# Mutating a minibinder against a tick transposon protein

The starting design was a 64-residue minibinder with two helices, modelled against a transposon protein from ticks (Ixodidae), possibly a single domain of it.

Target sequence: MPSFDNLEPFEGGGDDWNCYVDRLEEFFLADDVAPQKRTSVFISCCGQNTYALLRNSVKPAKPSDKKLDEILVVLESHYCPKRSAVVKRFRFNSCVRAEGESVSNFMAALKSLSEHCNFGTEIGNMLRDRIVCGINNADVQTRLLEKPDLTFDDAVQTALAIEAEKRT

Starting binder sequence: MTKEQKLRAVEGYIRKAKIWIQEAEETLKELSSPRMREDQKEVIRALRFQLRQLEKLYEFVERS

In silico complex, binder last:
């Protein structure tokens, strides 16, 4: 059984971040590390390069003030930027307007989710499709489906207009 | 667009949603971290909810 002294640091470069996180979690389970101790154990063992990166990334906070989940998200963004974008695309493609949420708030949420999806020049098409699929109102969706060559701007304006009609 | 054109557009969205679910489930098989697996399961549940909403939209358009 590995001990605390045997948890190898993460060096970056050729190391695989996902494999390291998997080993880290197995280490916590094998050594029965209590959830509340896991941040401190990780910081003690993660290695100088990883600690420096983490410290600089969370300023003005200290790494010890963060939950382990928060720390791992920060480091994943640096070590696995492609995987972070993939996860964000899944979140974007599953976003649905909540009951009672205004069209404006839904649009703001979609734009926020899209920022790290790396859609490039397709962002307008992706946003348009999300409005159609996720607006959570069949009357709006049907009105949008009637428009040939629908643009993101057309979809937003149509959804807002229908929202205003129902408020009056 | 005609009713048939609207149904084809919704079918396209349904097909995309099914592909996204399949890819998310394949990703889940590659994850060993309990934390990452639970996060991925939440994504899959959200994608399946969307698929059900798209199927309801198809029925709505079909009955119009």
């Amino acid at each position: 059984m590995p001990s605390f002294d045997n948890l190898e640091p993460f060096e970056g470069g050729g190391d695989d971040w996902n494999c390291y996180v998997d080993r880290l979690e197995e280490f916590f389970l094998a050594d029965d590390v209590a959830p509340q101790k896991r941040t401190s154990v990780f910081i003690s063992c993660c290695g100088q390069n990883t600690y420096a990166l983490l410290r600089n990334s969370v300023k003005p906070a200290k790494p010890s003030d963060k939950k382990l989940d928060e720390i791992l998200v920060v480091l994943e963004s640096h070590y696995c930027p492609k995987r972070s974008a993939v996860v964000k695309r899944f979140r974007f493609n599953s976003c649905v307007r909540a009951e009672g949420e205004s069209v404006s708030n839904f649009m703001a949420a979609l734009k926020s989710l899209s920022e790290h999806c790396n859609f490039g020049t397709e962002i307008g098409n992706m946003l348009r499709d999300r409005i159609v699929c996720g607006i959570n109102n069949a009357d709006v969706q049907t009105r949008l489906l009637e428009k040939p060559d629908l643009t993101f701007d057309d979809a937003v304006q149509t959804a807002l207009a229908i929202e205003a009609e129902k408020r009056t | 667009m005609t009713k048939e054109q609207k149904l084809r557009a919704v079918e396209g969205y349904i097909r995309k949603a099914k592909i996204w679910i399949q890819e998310a489930e394949e990703t889940l098989k590659e994850l060993s971290s309990p934390r990452m697996r639970e996060d991925q399961k939440e994504v899959i549940r959200a994608l399946r909810f969307q698929l059900r909403q798209l199927e309801k939209l198809y029925e709505f358009v079909e009955r119009s």

The binder lay across a largely helical surface. On its first helix, Lys6 and Val10 rested on target Leu145, Tyr13 on target Asp129, Val132 and Cys133, and Trp20 on target Asn93. Binder Glu23, Ala24 and Val43 gathered around target Phe90. The second helix ran from a salt bridge between Arg35 and target Glu25, past Gln50 at target Asn93 and Arg130, to Phe60 at target Ala138.

All structures and binding outcomes described here came from computation, not experiment. Each candidate was made from, and compared with, the best design so far, called the template.

## G12D

G12D was predicted to strengthen binding. Neither glycine nor aspartate at this first-helix position held a steady contact with the target. Elsewhere, binder Gln50 gained packing on target Cys133 and binder Gln53 a hydrogen bond to target Asn136, while binder Tyr13 lost its hydrogen bond to target Asp129. Replacing a flexible glycine may have steadied the helix, but the contacts offered no direct explanation. This candidate became the template.

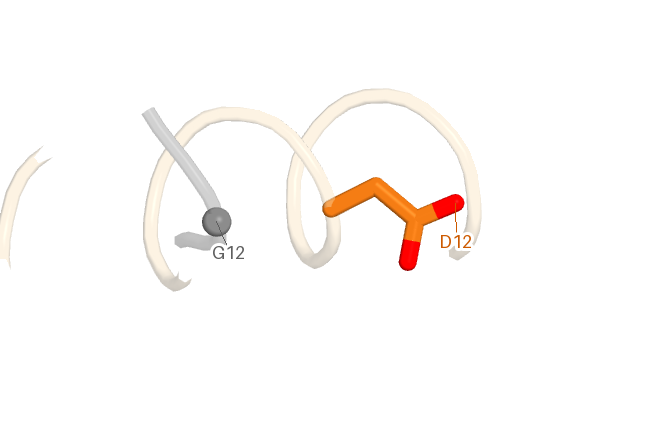
G12D, with no target residue near enough to draw; close-ups show the old side chain in gray, the new in orange and target residues in blue. These views use one predicted model apiece and draw its polar contacts as dashes; the text follows the consensus of the predictions, so the two can differ.

## R35K

R35K was predicted to weaken binding. In the template, binder Arg35 made a salt bridge and a backbone hydrogen bond with target Asp22, despite lying near the positive target Arg91. Lysine kept the charge but lost those bonds, touching target Asp69 instead. Arginine's broad guanidinium group may suit this acidic patch better. The template kept Arg35.

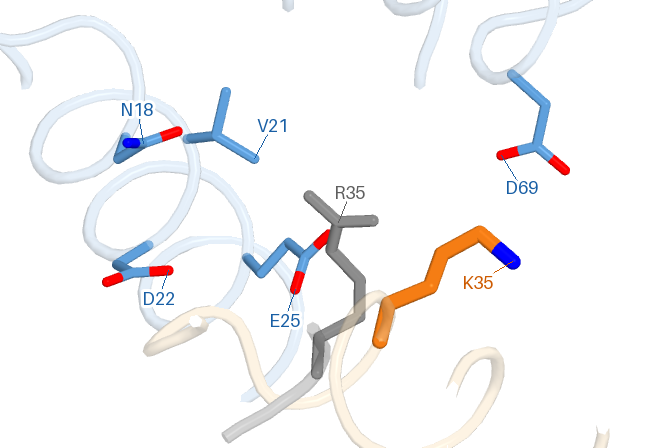
R35K with target Asn18, Val21, Asp22, Glu25 and Asp69.

## A24N/L57Y

The pair A24N/L57Y was predicted to be severely damaging, and the complex could not be modelled with confidence. Binder Ala24 had rested on target Phe90, and binder Leu57 on target Gln141 and Leu145. A polar amide beside the phenyl ring or a bulky tyrosine in leucine's place could each have spoiled the fit. Neither was kept.

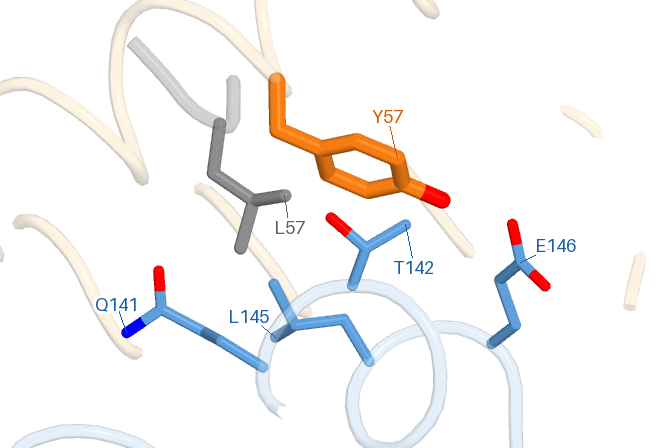
L57Y with target Gln141, Thr142, Leu145 and Glu146.

## A24W/M36H

A24W/M36H was predicted to weaken binding greatly. No reliable placement of the binder emerged. Tryptophan may have been too large for the space binder Ala24 occupied against target Phe90, while histidine lacked the flexibility of binder Met36, which had lain against target Asn18 and Arg83. Their effects could not be separated, and the template was unchanged.

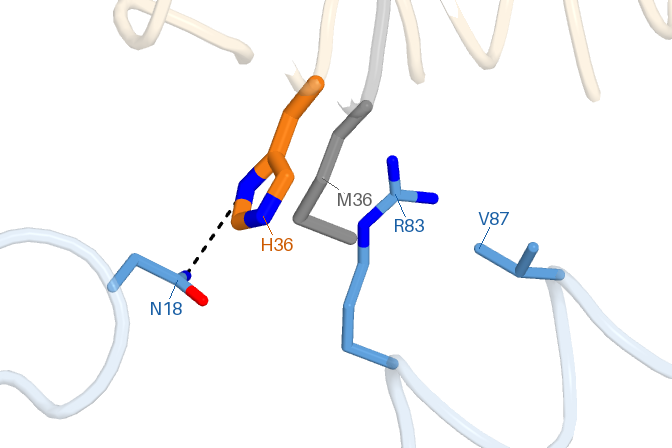
M36H with target Asn18, Arg83 and Val87.

## L31F/L54V

Together, L31F/L54V were predicted to be highly damaging, leaving the binder's position uncertain. Binder Leu31, in the connecting loop, had only grazed target Arg83, whereas binder Leu54 had packed on target Cys133. Valine is shorter and less favorable in helices, so it may have undermined that packing, though the new loop phenylalanine could also have been responsible. Both were discarded.

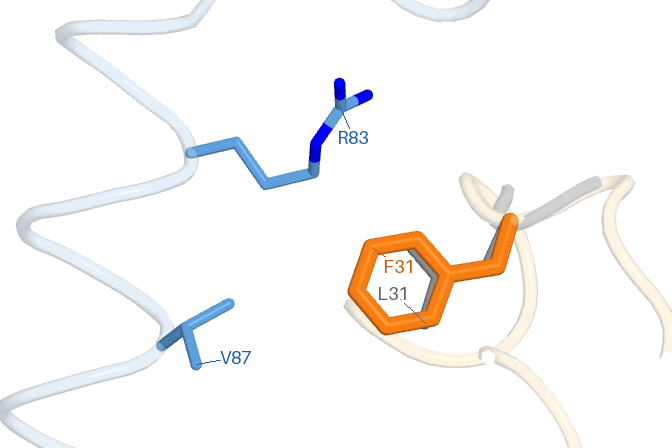
L31F, laid onto the earlier design's pose, with target Arg83 and Val87.

## E23S/F60R

E23S/F60R was predicted to strengthen binding. Binder Ser23 touched target Phe90 as glutamate had. Near the end of the second helix, Phe60 had only brushed target Thr142, but Arg60 hydrogen-bonded to it and to the backbone of target Ala138, and formed a salt bridge with target Asp139. Binder Tyr13 also regained its bond to target Asp129, and binder Arg35 paired with target Glu25.

Arginine plausibly suited this polar edge, although the serine may have contributed too. Both mutations entered the template.

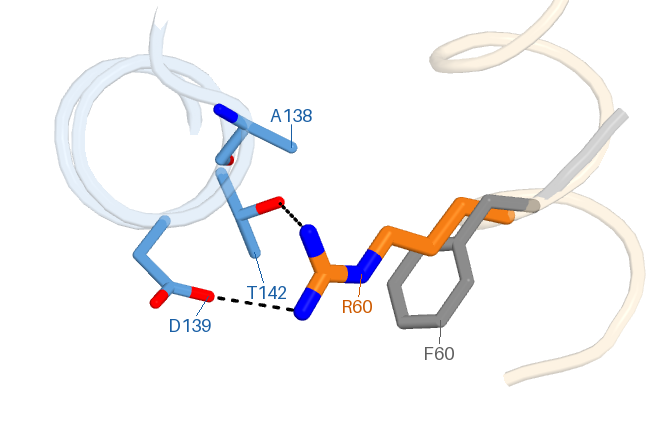
F60R with target Ala138, Asp139 and Thr142.

## F49N

F49N was predicted to be damaging. Binder Phe49 had covered target Val96 and Asn136, both in loops, whereas the smaller, polar asparagine made no lasting contact. Binder Val43 and Ala46 also lost touch with target Ser94. The ring probably supplied useful nonpolar burial, and it was retained.

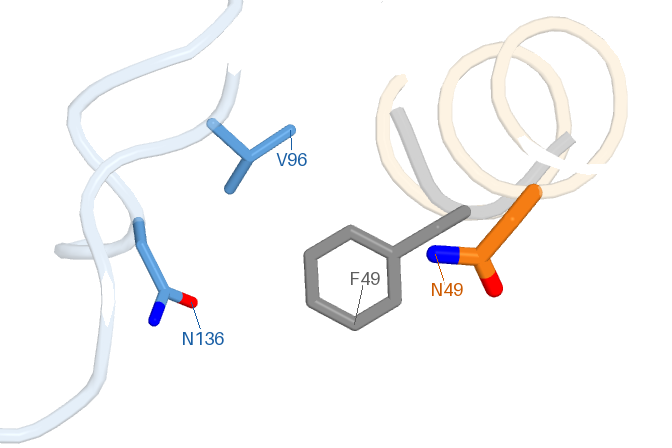
F49N with target Val96 and Asn136.

## Y13M/L57I

Y13M/L57I was predicted to weaken binding sharply. Binder Tyr13 had hydrogen-bonded to target Asp129 and packed against it, Val132 and Cys133; methionine kept only Val132. Binder Ile57 still touched target Gln141 but, unlike leucine, missed Leu145.

The binder shifted, its Trp20 leaving target Phe90 and Asn93, and its Lys16 and Arg35 approaching like charges on the target. Keeping hydrophobic character apparently was not enough at one or both sites. The candidate was dropped.

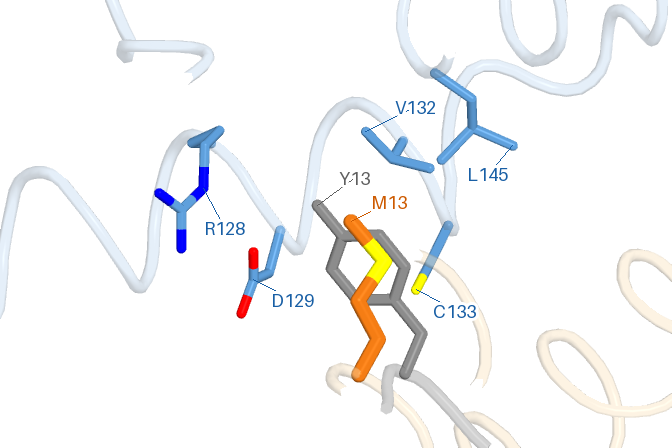
Y13M with target Arg128, Asp129, Val132, Cys133 and Leu145.

## W20A/Q50E

For W20A/Q50E, the change was predicted to be very damaging, and no trustworthy complex resulted. Alanine removed the large ring that binder Trp20 had laid on target Phe90 and Asn93. Binder Gln50 had hydrogen-bonded to target Arg130 and the backbone of target Asn93 and Ser94. Glutamate has a similar shape, but its side chain cannot donate hydrogen bonds to backbone carbonyls. Either loss might have sufficed, and neither mutation was adopted.

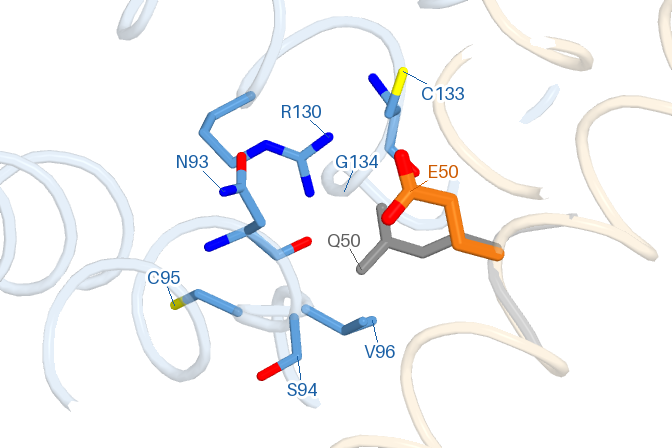
Q50E, laid onto the earlier design's pose, with target Asn93 through Val96, Arg130, Cys133 and Gly134.

## A46G/Q53N

A46G/Q53N was predicted to be advantageous. Both mutations shortened second-helix residues. Alanine had packed on target Ser94, while Gly46 only skimmed it and Val96; Asn53 preserved glutamine's hydrogen bond to target Asn136. Binder Gln50 gained packing on target Gly134, and binder Arg60 on target Ala138. The helix may have settled closer, though neither mutation could be credited alone. Both were carried forward.

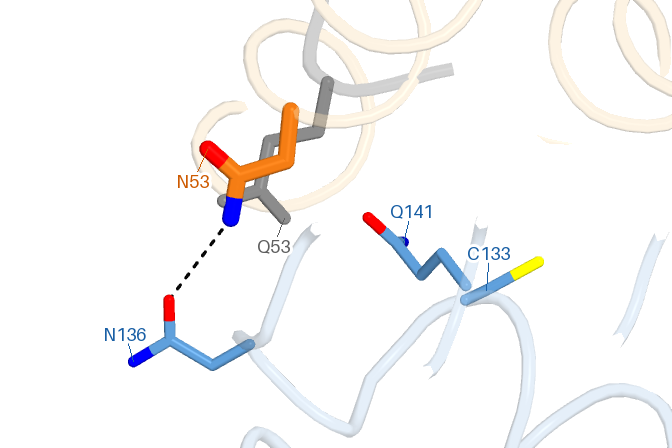
Q53N with target Cys133, Asn136 and Gln141.

## V10Y/Q40R

V10Y/Q40R was predicted to weaken binding substantially. Binder Tyr10 packed on target Leu145 as valine had, and binder Arg40 pressed on target Phe90, which glutamine had scarcely reached. However, the binder moved: its Trp20 and Ser23 lost target Phe90, and its Lys6 lost target Leu145. One or both larger side chains may have displaced established packing. The template stayed as it was.

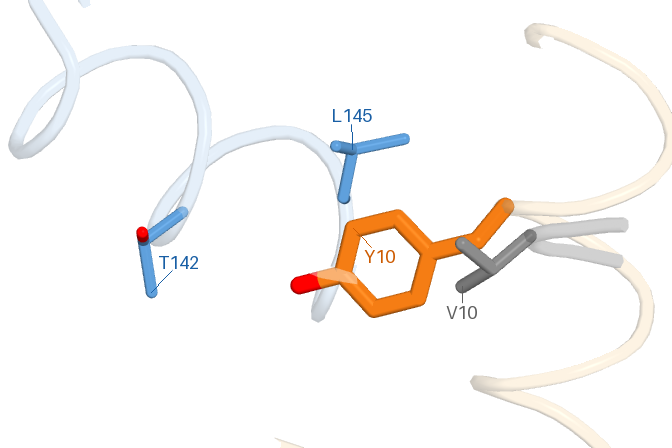
V10Y with target Thr142 and Leu145.

## R60L

On its own, R60L was predicted to weaken binding. Leucine touched target Thr142 but gave up arginine's salt bridge with target Asp139 and its packing on target Ala138. Binder Asn53 also lost its hydrogen bond to target Asn136. This supported the inference that a long, positive side chain suits this edge better than a hydrophobic one, and Arg60 remained.

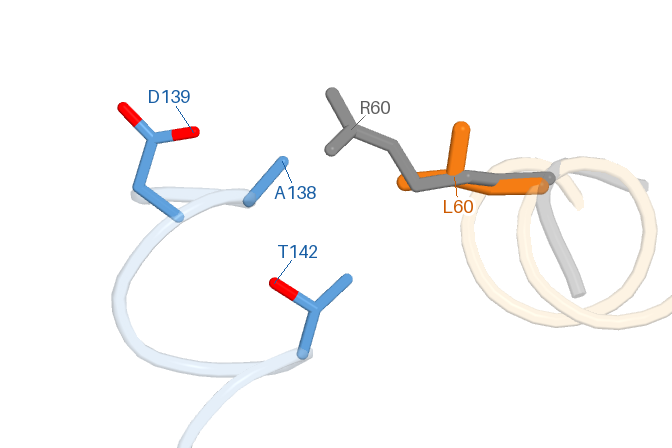
R60L with target Ala138, Asp139 and Thr142.

## D39G

D39G was predicted to be tolerated, with essentially no change in binding. Glycine removed the salt bridge from binder Asp39 to target Arg91, and binder Arg35 traded its pairing with target Glu25 for contact with target Val21. These charge pairs may have added little, as often happens where water competes for them. The template kept Asp39.

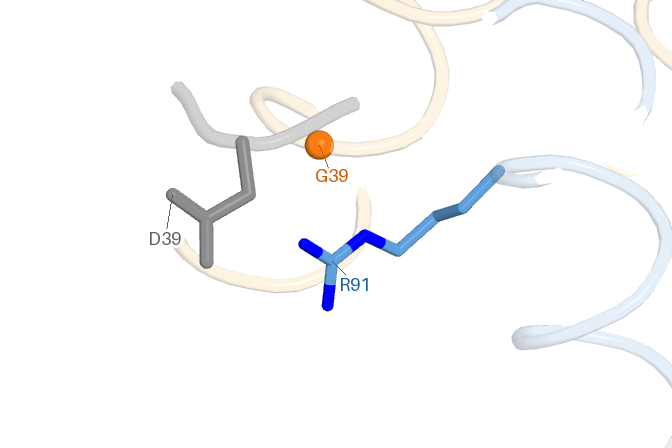
D39G with target Arg91.

## Q50M/R60H

Q50M/R60H was predicted to be strongly damaging. Binder Met50 packed on target Ser94, Val96 and Cys133 but lost glutamine's hydrogen bonds to target Arg130 and the Asn93 and Ser94 backbone. Binder His60 made only glancing contact with target Thr142, without arginine's salt bridge to target Asp139. Packing apparently could not replace the combined polar losses, and both mutations were rejected.

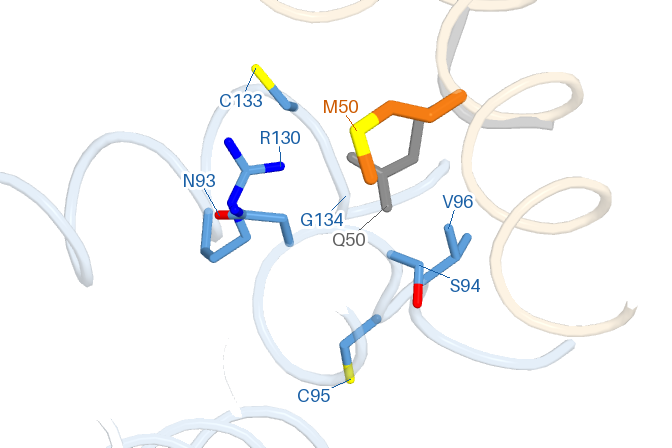
Q50M with target Asn93 through Val96, Arg130, Cys133 and Gly134.

## K6H/V10E

K6H/V10E was predicted to weaken binding severely, with no dependable binding arrangement. Binder Lys6 and Val10 had both packed on target Leu145, and the lysine had formed a salt bridge with target Glu146. Histidine is shorter and mostly neutral, while glutamate would put a negative charge against a nonpolar patch near that acid. Either could have been costly, and neither was retained.

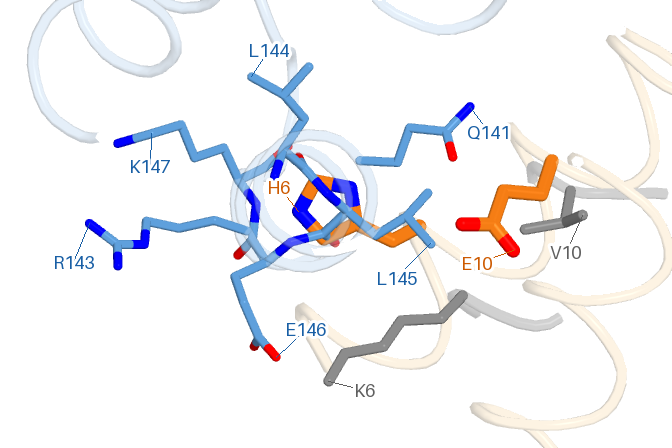
K6H/V10E, laid onto the earlier design's pose, with target Gln141 and Arg143 through Lys147.

## Y13R/R60Y

The combination Y13R/R60Y was predicted to be extremely damaging, and the modelled placement was unreliable. Arginine at binder position 13 might have paired with target Asp129, but it lacked tyrosine's ring for covering target Val132 and Cys133 and could have been repelled by target Arg128. Binder Tyr60 could not supply the salt bridge to target Asp139. The template was left alone.

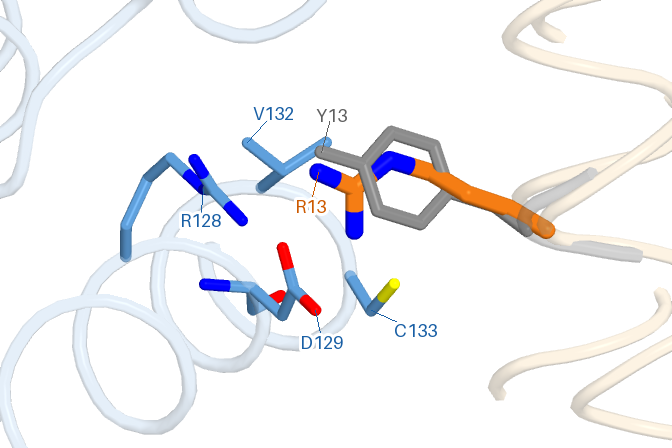
Y13R, laid onto the earlier design's pose, with target Arg128, Asp129, Val132 and Cys133.

## V43L/Q50R

V43L/Q50R was predicted to weaken binding drastically, again without a credible complex. Leucine may have crowded target Phe90 and Ser94, where binder Val43 had fitted. Arginine at binder position 50 would bring extra length and a positive charge toward target Arg130, previously glutamine's hydrogen-bond partner. Neither mutation was taken up.

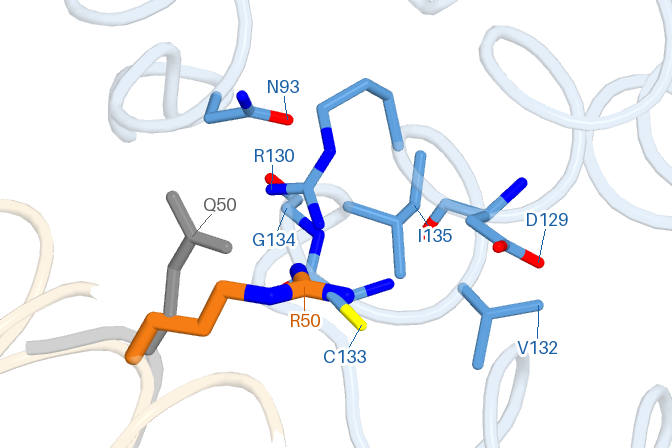
Q50R, laid onto the earlier design's pose, with target Asn93, Asp129, Arg130 and Val132 through Ile135.

## The final design and what the target wants

The best design carried G12D/E23S/A46G/Q53N/F60R. It was predicted to bind far more strongly than the starting design, and its interface was modelled with confidence.

Final binder sequence: MTKEQKLRAVEDYIRKAKIWIQSAEETLKELSSPRMREDQKEVIRGLRFQLRNLEKLYERVERS

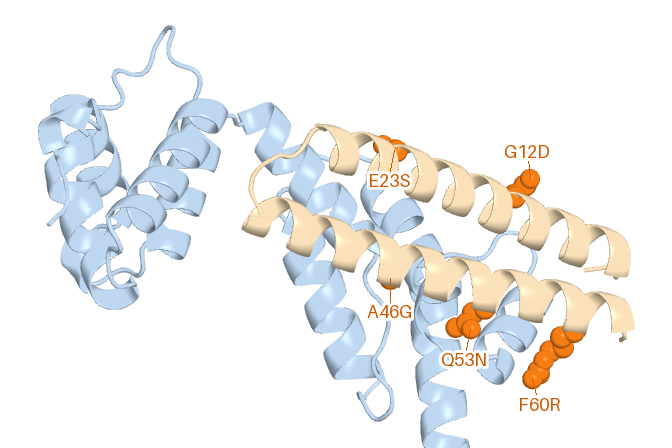
The final complex, with the target pale blue, the binder pale orange and side chains that differ from the start as orange spheres.

The predictions favored a neutral amide at binder position 50, able to bond with target Arg130 and the backbone of Asn93 and Ser94. They favored aromatic cover from binder Tyr13 over target Asp129, Val132 and Cys133, from binder Trp20 over target Phe90 and Asn93, and from binder Phe49 over target Val96. Compact binder residues at 23, 24 and 43 fitted around target Phe90, with Leu54 on target Cys133 and Val10 and Leu57 on target Leu145. Much of this rested on paired mutations, so individual preferences remained inferences.

At the edges, single mutations supported arginine at binder positions 35 and 60, facing target Asp22 or Glu25 and target Asp139, and aspartate over glycine at binder position 12. Binder Lys6 complemented target Glu146, and the shorter Gly46 and Asn53 were favored together, whereas Asp39 appeared dispensable. The predictions argued against adding bulk near target Phe90 and Leu145, removing the aromatic cover, or giving position 50 a charged or purely nonpolar side chain.